# Mutating a minibinder against SCO4036

The target was the uncharacterized protein SCO4036 from Streptomyces coelicolor.

Target sequence: MIRHLVLFKLNDGVGRDEPRVLAGVEAFRALGGQIEDLRFWECAWNISDRPIAYDFAINSAVDDADALKRYLEHPAHQAGVALWREFATWVIADYEF

Starting binder sequence: MELTEKQVAAIQANASFILDAIDDPSVLKTKKGKKEKKKLMKLLGLTEKEFYEFLEAAQQFFI

Here is the predicted structure of the unmutated complex.
């Protein structure tokens, strides 16, 4: 299986309660029920007070590289990314398990 | 890098090809890949150098 992790950092001055941020979070929370290739889907706000902590995280799992590709190109995922790119940046990690 | 609205629409409409080209650039050397590359370059008004810059920026959409 492949673990797909994403860590998001809100742009300077962006608050968690802004309507665009709430819409972006809702779009990603819905993905678990929209994309059949997702064997595991979890996303949530960071709770740590440390300056090295990112703001929001995705923890997901898929069966293989073909499933990962289908997730990455899925229209619902692309729509969520289009929302998030307006107010955040991110880093990713993919590993086999 | 800032993507234009037209470029964003092109990524969404051509996600499978763009992701394939990002993962394996040799796709762009195939007969089909050359055709799709030229189509996108014409649509977006990109030089060859700008097309590769566009692919690099497009990685942001595959998270």

All structures were computed, and each mutation's effect was judged from a score of the modelled interface rather than measured.

## Design 1: L3W/Q60V/I63H

L3W/Q60V/I63H greatly reduced predicted binding relative to the starting binder, which remained the baseline. The binder's last residue, I63, had nestled among target F8, V81, W90 and I92, with backbone hydrogen bonds to target Y71 and H77. Binder L3 and Q60 had only grazed the target. The mutant could not be placed reliably. A polar histidine in a hydrophobic pocket was the likeliest cause, although the three mutations were not separated.

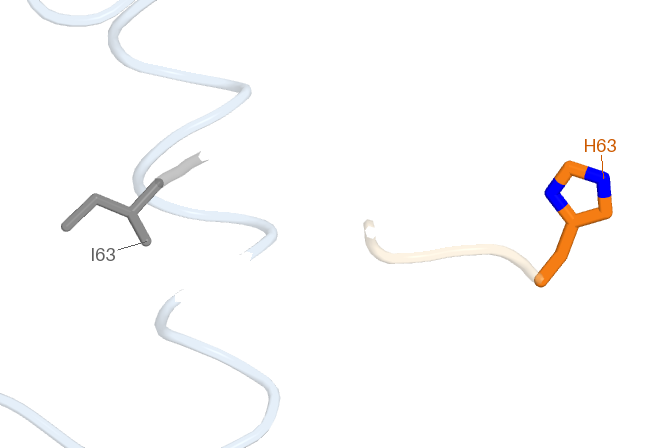
I63H, with the old binder laid onto the new pose and no target residue near enough to draw; close-ups show old side chains in gray, new ones in orange and target residues in blue. Throughout, dashed lines are the polar contacts of just the one model drawn; the discussion ignores those that don't recur across predictions.

## Design 2: L19W/D20Y/F61I

Computed binding went down sharply with L19W/D20Y/F61I, and the set was discarded. In binder helix 1, L19 had rested against target K69 and L72, while D20 formed a salt bridge with K69. In helix 4, binder F61 had lain against target V81 and R85. No dependable pose emerged. Two bulky aromatics may have crowded the target helix, or the β-branched isoleucine may have fitted poorly.

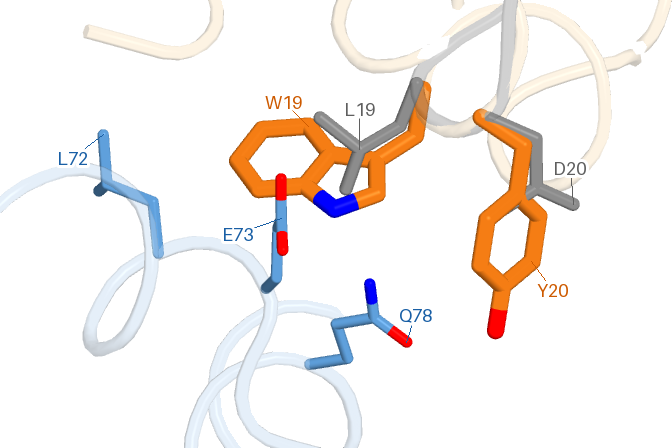
L19W and D20Y with target L72, E73 and Q78, the old binder overlaid on the new pose.

## Design 3: F61M

F61M alone left predicted binding essentially unchanged and was not adopted. Methionine kept the backbone hydrogen bond to target Q78 and the contact with V81, while exchanging target R85 for A82. Binder L3 and Q60 gained hydrogen bonds to R85, and binder I63 lost contact with target I92. A flexible hydrophobic chain apparently served this helical surface about as well as an aromatic ring.

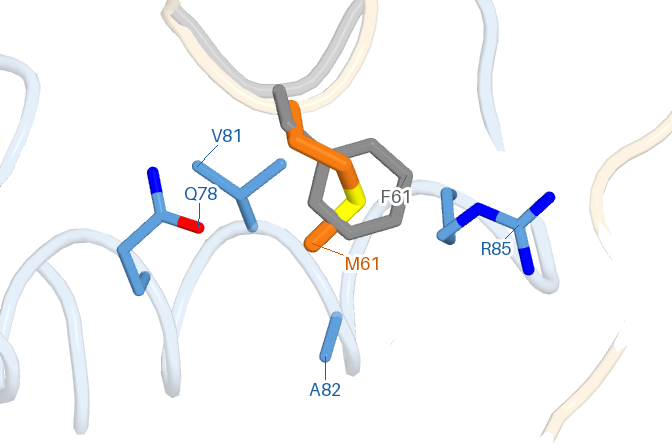
F61M beside target Q78, V81, A82 and R85.

## Design 4: E5K/S16K/F61M

Predicted binding improved with E5K/S16K/F61M, which became the baseline. In helix 1, binder E5 had sat near the like-charged target E86, whereas K5 made no lasting contact. Binder S16 had hydrogen-bonded to target K69 and E73, and K16 instead leaned on E73. Binder M61 touched target V81, A82 and R85, and binder D23 gained a salt bridge to K69.

Since F61M alone had been neutral, the lysines probably contributed, perhaps by relieving repulsion and complementing the target's acidic residues. Their separate shares were unknown.

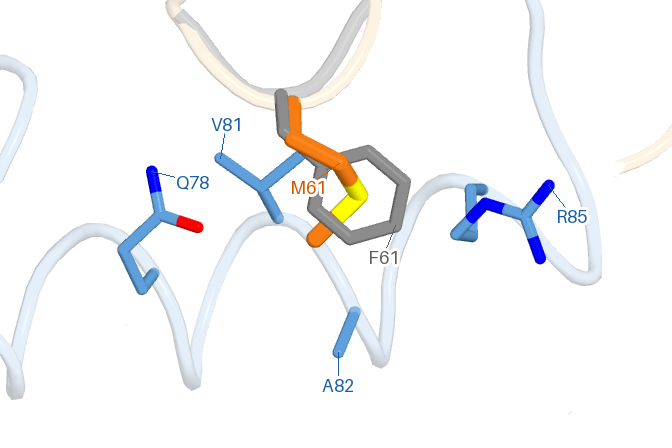
F61M with target Q78, V81, A82 and R85.

## Design 5: I11T

I11T scored level with the baseline and was set aside. Both isoleucine and the smaller, more polar threonine only brushed target Q78 from helix 1, suggesting that little depended on this side chain. Changes elsewhere were mixed: binder E2 gained a salt bridge to target R85, but binder L19 lost its packing against target L72, and binder M61 against R85.

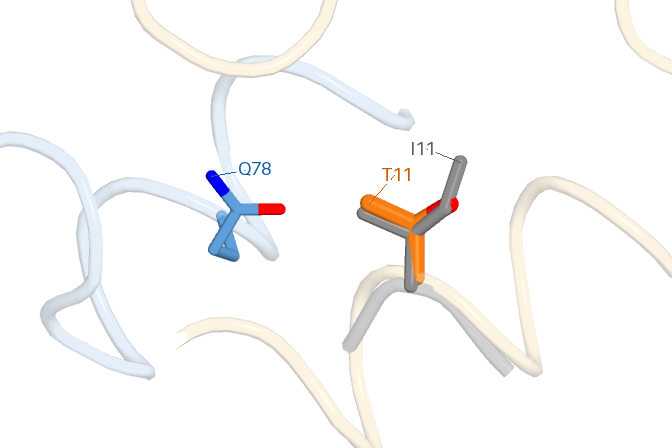
I11T next to target Q78.

## Design 6: E2G

With E2G, computed binding stayed about the same, and the baseline stood. Neither glutamate nor glycine held a steady target contact from the binder's N-terminal loop. Binder M61 again lost its packing against target R85, at no evident cost.

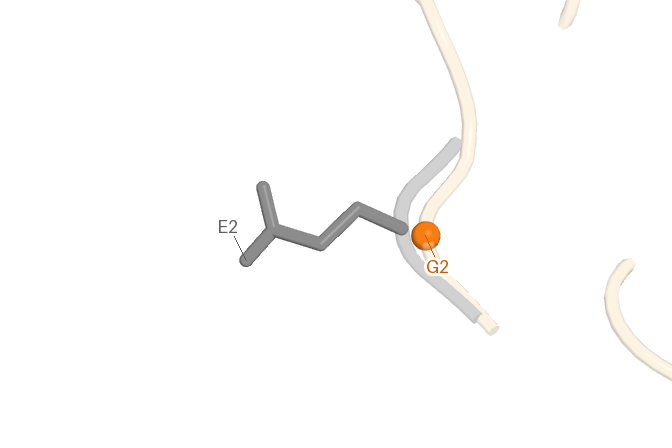
E2G, with no target residue close enough to show.

## Design 7: K16R/M61Y/I63V

K16R/M61Y/I63V made no appreciable difference to predicted binding and was not carried forward. Binder R16 formed salt bridges with target D66 and E73, where lysine had simply packed against E73. Binder Y61 hydrogen-bonded to target R85 but gave up methionine's contacts with Q78, V81 and A82. Binder V63 still occupied the pocket, touching target F8, F28, H77, V81 and W90. Gains and losses may have cancelled, and a smaller aliphatic residue at the terminus seemed tolerable in this combination.

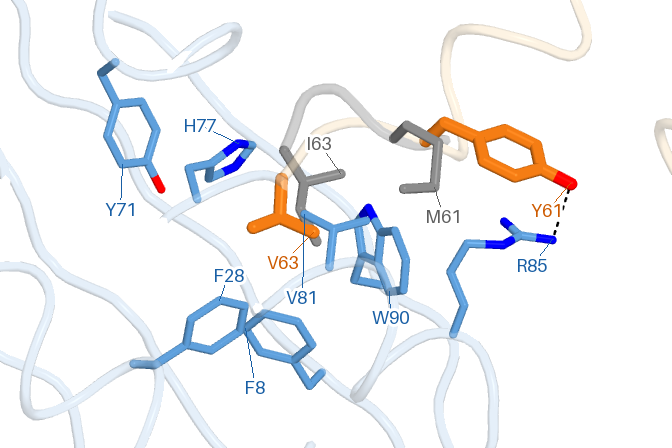
I63V and M61Y among target F8, F28, Y71, H77, V81, R85 and W90.

## Design 8: K16S/T47S/Q60P

K16S/T47S/Q60P was far inferior by the score and was rejected. Binder S16 recovered its hydrogen bonds to target K69 and E73, while loop position 47 had no steady contact either way. Binder Q60 had hydrogen-bonded to target R85, whereas P60 met target W90 through packing and a backbone hydrogen bond. Binder V8, D23 and M61 lost contacts with target R85, K69 and A82, respectively.

Proline lacks the amide hydrogen that a helix uses, so it may have distorted helix 4 just before the pocket-binding tail. Reverting K16 could also have contributed.

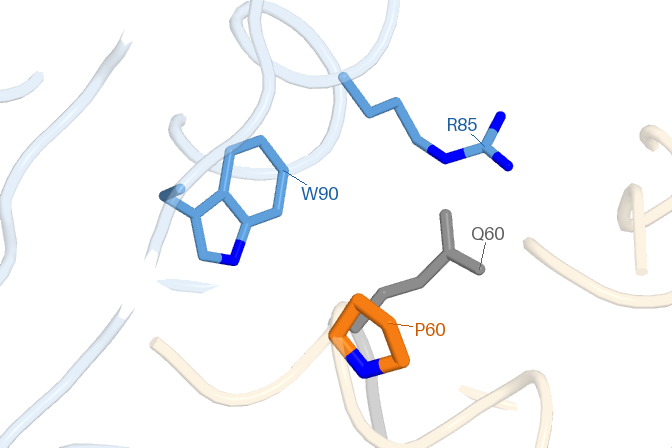
Q60P beside target R85 and W90.

## Design 9: I63D

The single mutation I63D sent computed binding steeply down, leaving the baseline in place. Isoleucine had filled the space among target F8, V81, W90 and I92, and with aspartate no trustworthy pose was found. Burying a carboxylate among nonpolar side chains strips away its water with little compensation, which plausibly explained the loss. This design isolated position 63 and strengthened the suspicion about I63H in design 1.

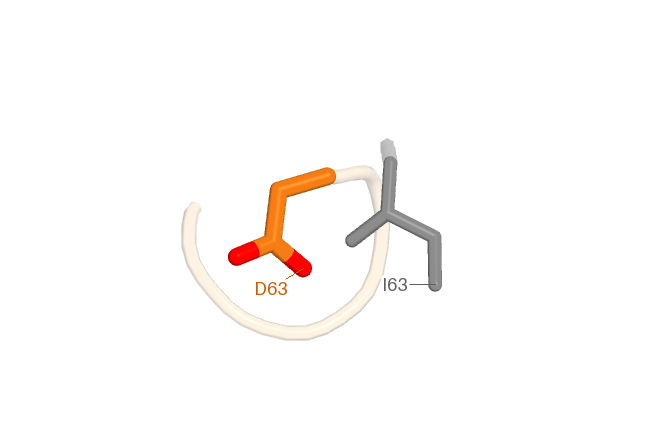
I63D, with the old binder superimposed on the new pose and no target residue within drawing range.

## Design 10: K31S

K31S raised computed binding and was carried forward as the baseline. Position 31, in binder helix 3, made no persistent target contact as lysine or serine. At the C-terminal end, however, binder Q60 gained a backbone hydrogen bond to target W90, and binder I63 reached target V6. The tail may have settled better through an indirect effect, but the contacts did not reveal how.

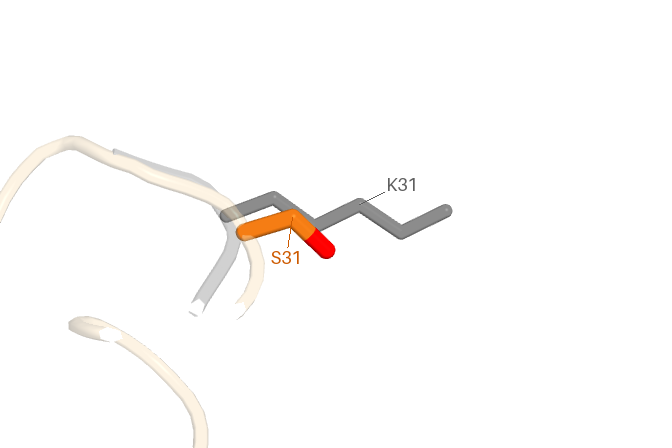
K31S, with no target residue near enough to appear.

## Design 11: D23E

Predicted binding was effectively unchanged by D23E, so aspartate stayed. In this comparison, both acids made only glancing contact with target K69 from helix 1. Keeping the charge and adding one methylene apparently mattered little at so loose a contact.

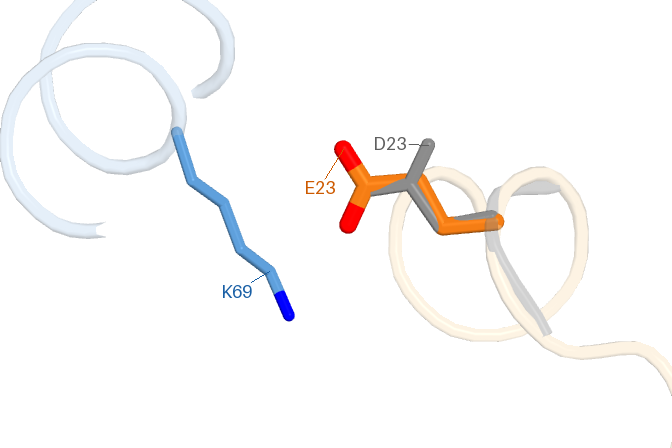
D23E near target K69.

## Design 12: I11T/Q12A/Q59E

I11T/Q12A/Q59E reduced predicted binding and was dropped. Binder position 11 still skimmed target Q78. Binder Q12 had lightly touched target Q78, A79 and A82, and alanine reached only Q78. Position 59, in binder helix 4, had no steady contact before or after. Binder V8 gained packing against A82, while binder D20 came near the like-charged target E73. That repulsion may have hurt, but it could not be traced to one mutation.

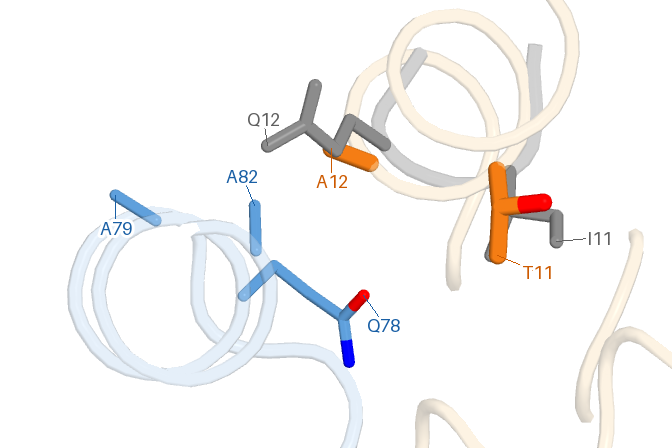
Q12A and I11T with target Q78, A79 and A82.

## Design 13: Q12A/T47S/Q59E

By the score, Q12A/T47S/Q59E was on a par with the baseline, which was retained. Binder A12 again kept only a light touch on target Q78, and binder V8 again met target A82. Binder positions 47 and 59 formed no stable contacts. Unlike in design 12, binder D20 did not approach target E73, consistent with that repulsion having carried a cost.

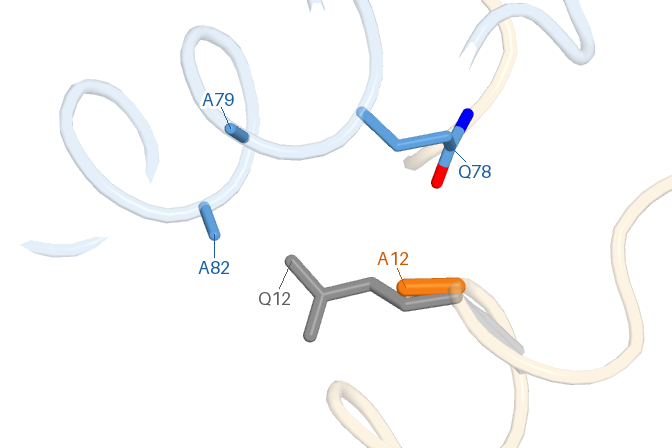
Q12A facing target Q78, A79 and A82.

## Design 14: A9K/I11T/Q12A

A9K/I11T/Q12A proved superior by the score and became the baseline. Binder position 9, in helix 1, had no steady target contact as either residue, and T11 still only brushed target Q78. Binder A12 now packed against Q78, suggesting that the short side chain let the helix sit closer.

This design differed from design 12 only in carrying A9K and lacking Q59E, so the result for I11T/Q12A depended on its accompanying mutations. A more positive overall charge may have helped, although no direct contact showed this, and removing a lysine had helped in design 10.

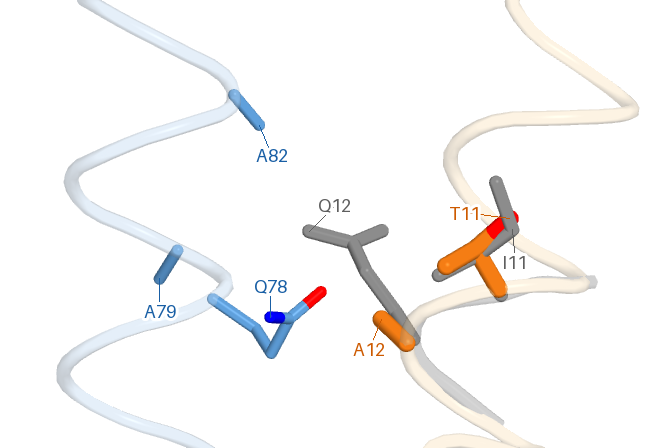
Q12A and I11T alongside target Q78, A79 and A82.

## Design 15: I63L

Computed binding held roughly steady with I63L, and isoleucine was kept. Leucine preserved the backbone hydrogen bonds to target Y71 and H77 and the packing against V6, F8, V81 and W90, while trading target I92 for F28. Binder Q60 gained a hydrogen bond to target R85, and binder D23 lost its salt bridge to target K69. The pocket appeared to care more about hydrophobicity than about branching.

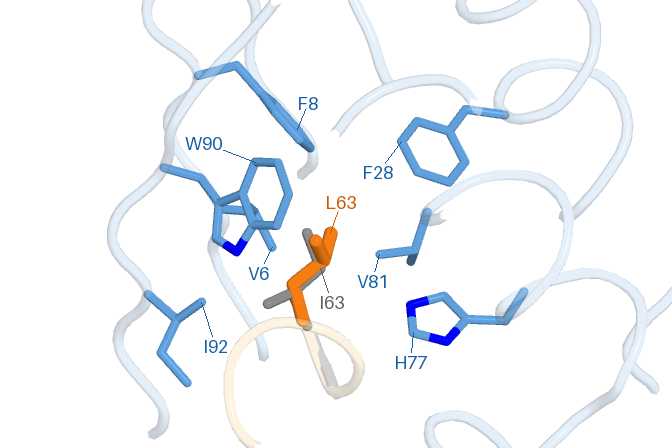
I63L among target V6, F8, F28, H77, V81, W90 and I92.

## The final binder

Design 14 was the best overall, carrying E5K/A9K/I11T/Q12A/S16K/K31S/F61M from designs 4, 10 and 14. Its predicted binding was greatly improved over the start, and its interface was modelled with moderate confidence.

Final sequence: MELTKKQVKATAANAKFILDAIDDPSVLKTSKGKKEKKKLMKLLGLTEKEFYEFLEAAQQMFI

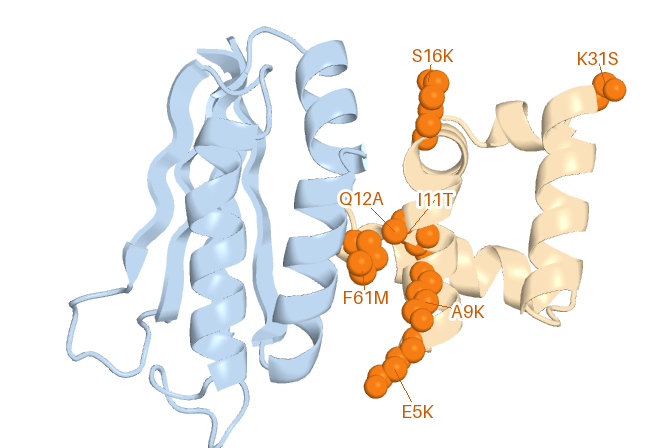
The whole final complex, with the target in pale blue, the binder in pale orange and side chains that differ from the start as orange spheres.

## What the predictions favored

The clearest preference was for an aliphatic residue at binder position 63, seated among target V6, F8, V81, W90 and I92, with backbone hydrogen bonds to Y71 and H77. Isoleucine and leucine served equally, and valine was tolerated in combination. Hydrophobic neighbors extended this anchor: methionine or phenylalanine at binder position 61 lay on target V81, and binder F62 on target L72.

Helix 1 supplied the other main surface. The favored design placed binder V8 against target A82 and R85, small alanines at 12 and 15 against target Q78 and E73, and binder L19 against target K69 and L72. Its charges complemented the target, with binder K16 beside E73, binder D23 paired with K69, and no acid at position 5 near target E86. Support for these choices came from modelled contacts and grouped mutations, so it was less direct.

The predictions argued most firmly against aspartate at position 63. Histidine there, proline at 60, and bulky aromatics at 19 and 20 together with isoleucine at 61 all accompanied large losses in predicted binding, though only in combined designs. Extra salt bridges did not guarantee a gain, whereas K31S, outside the interface, improved predicted binding on its own.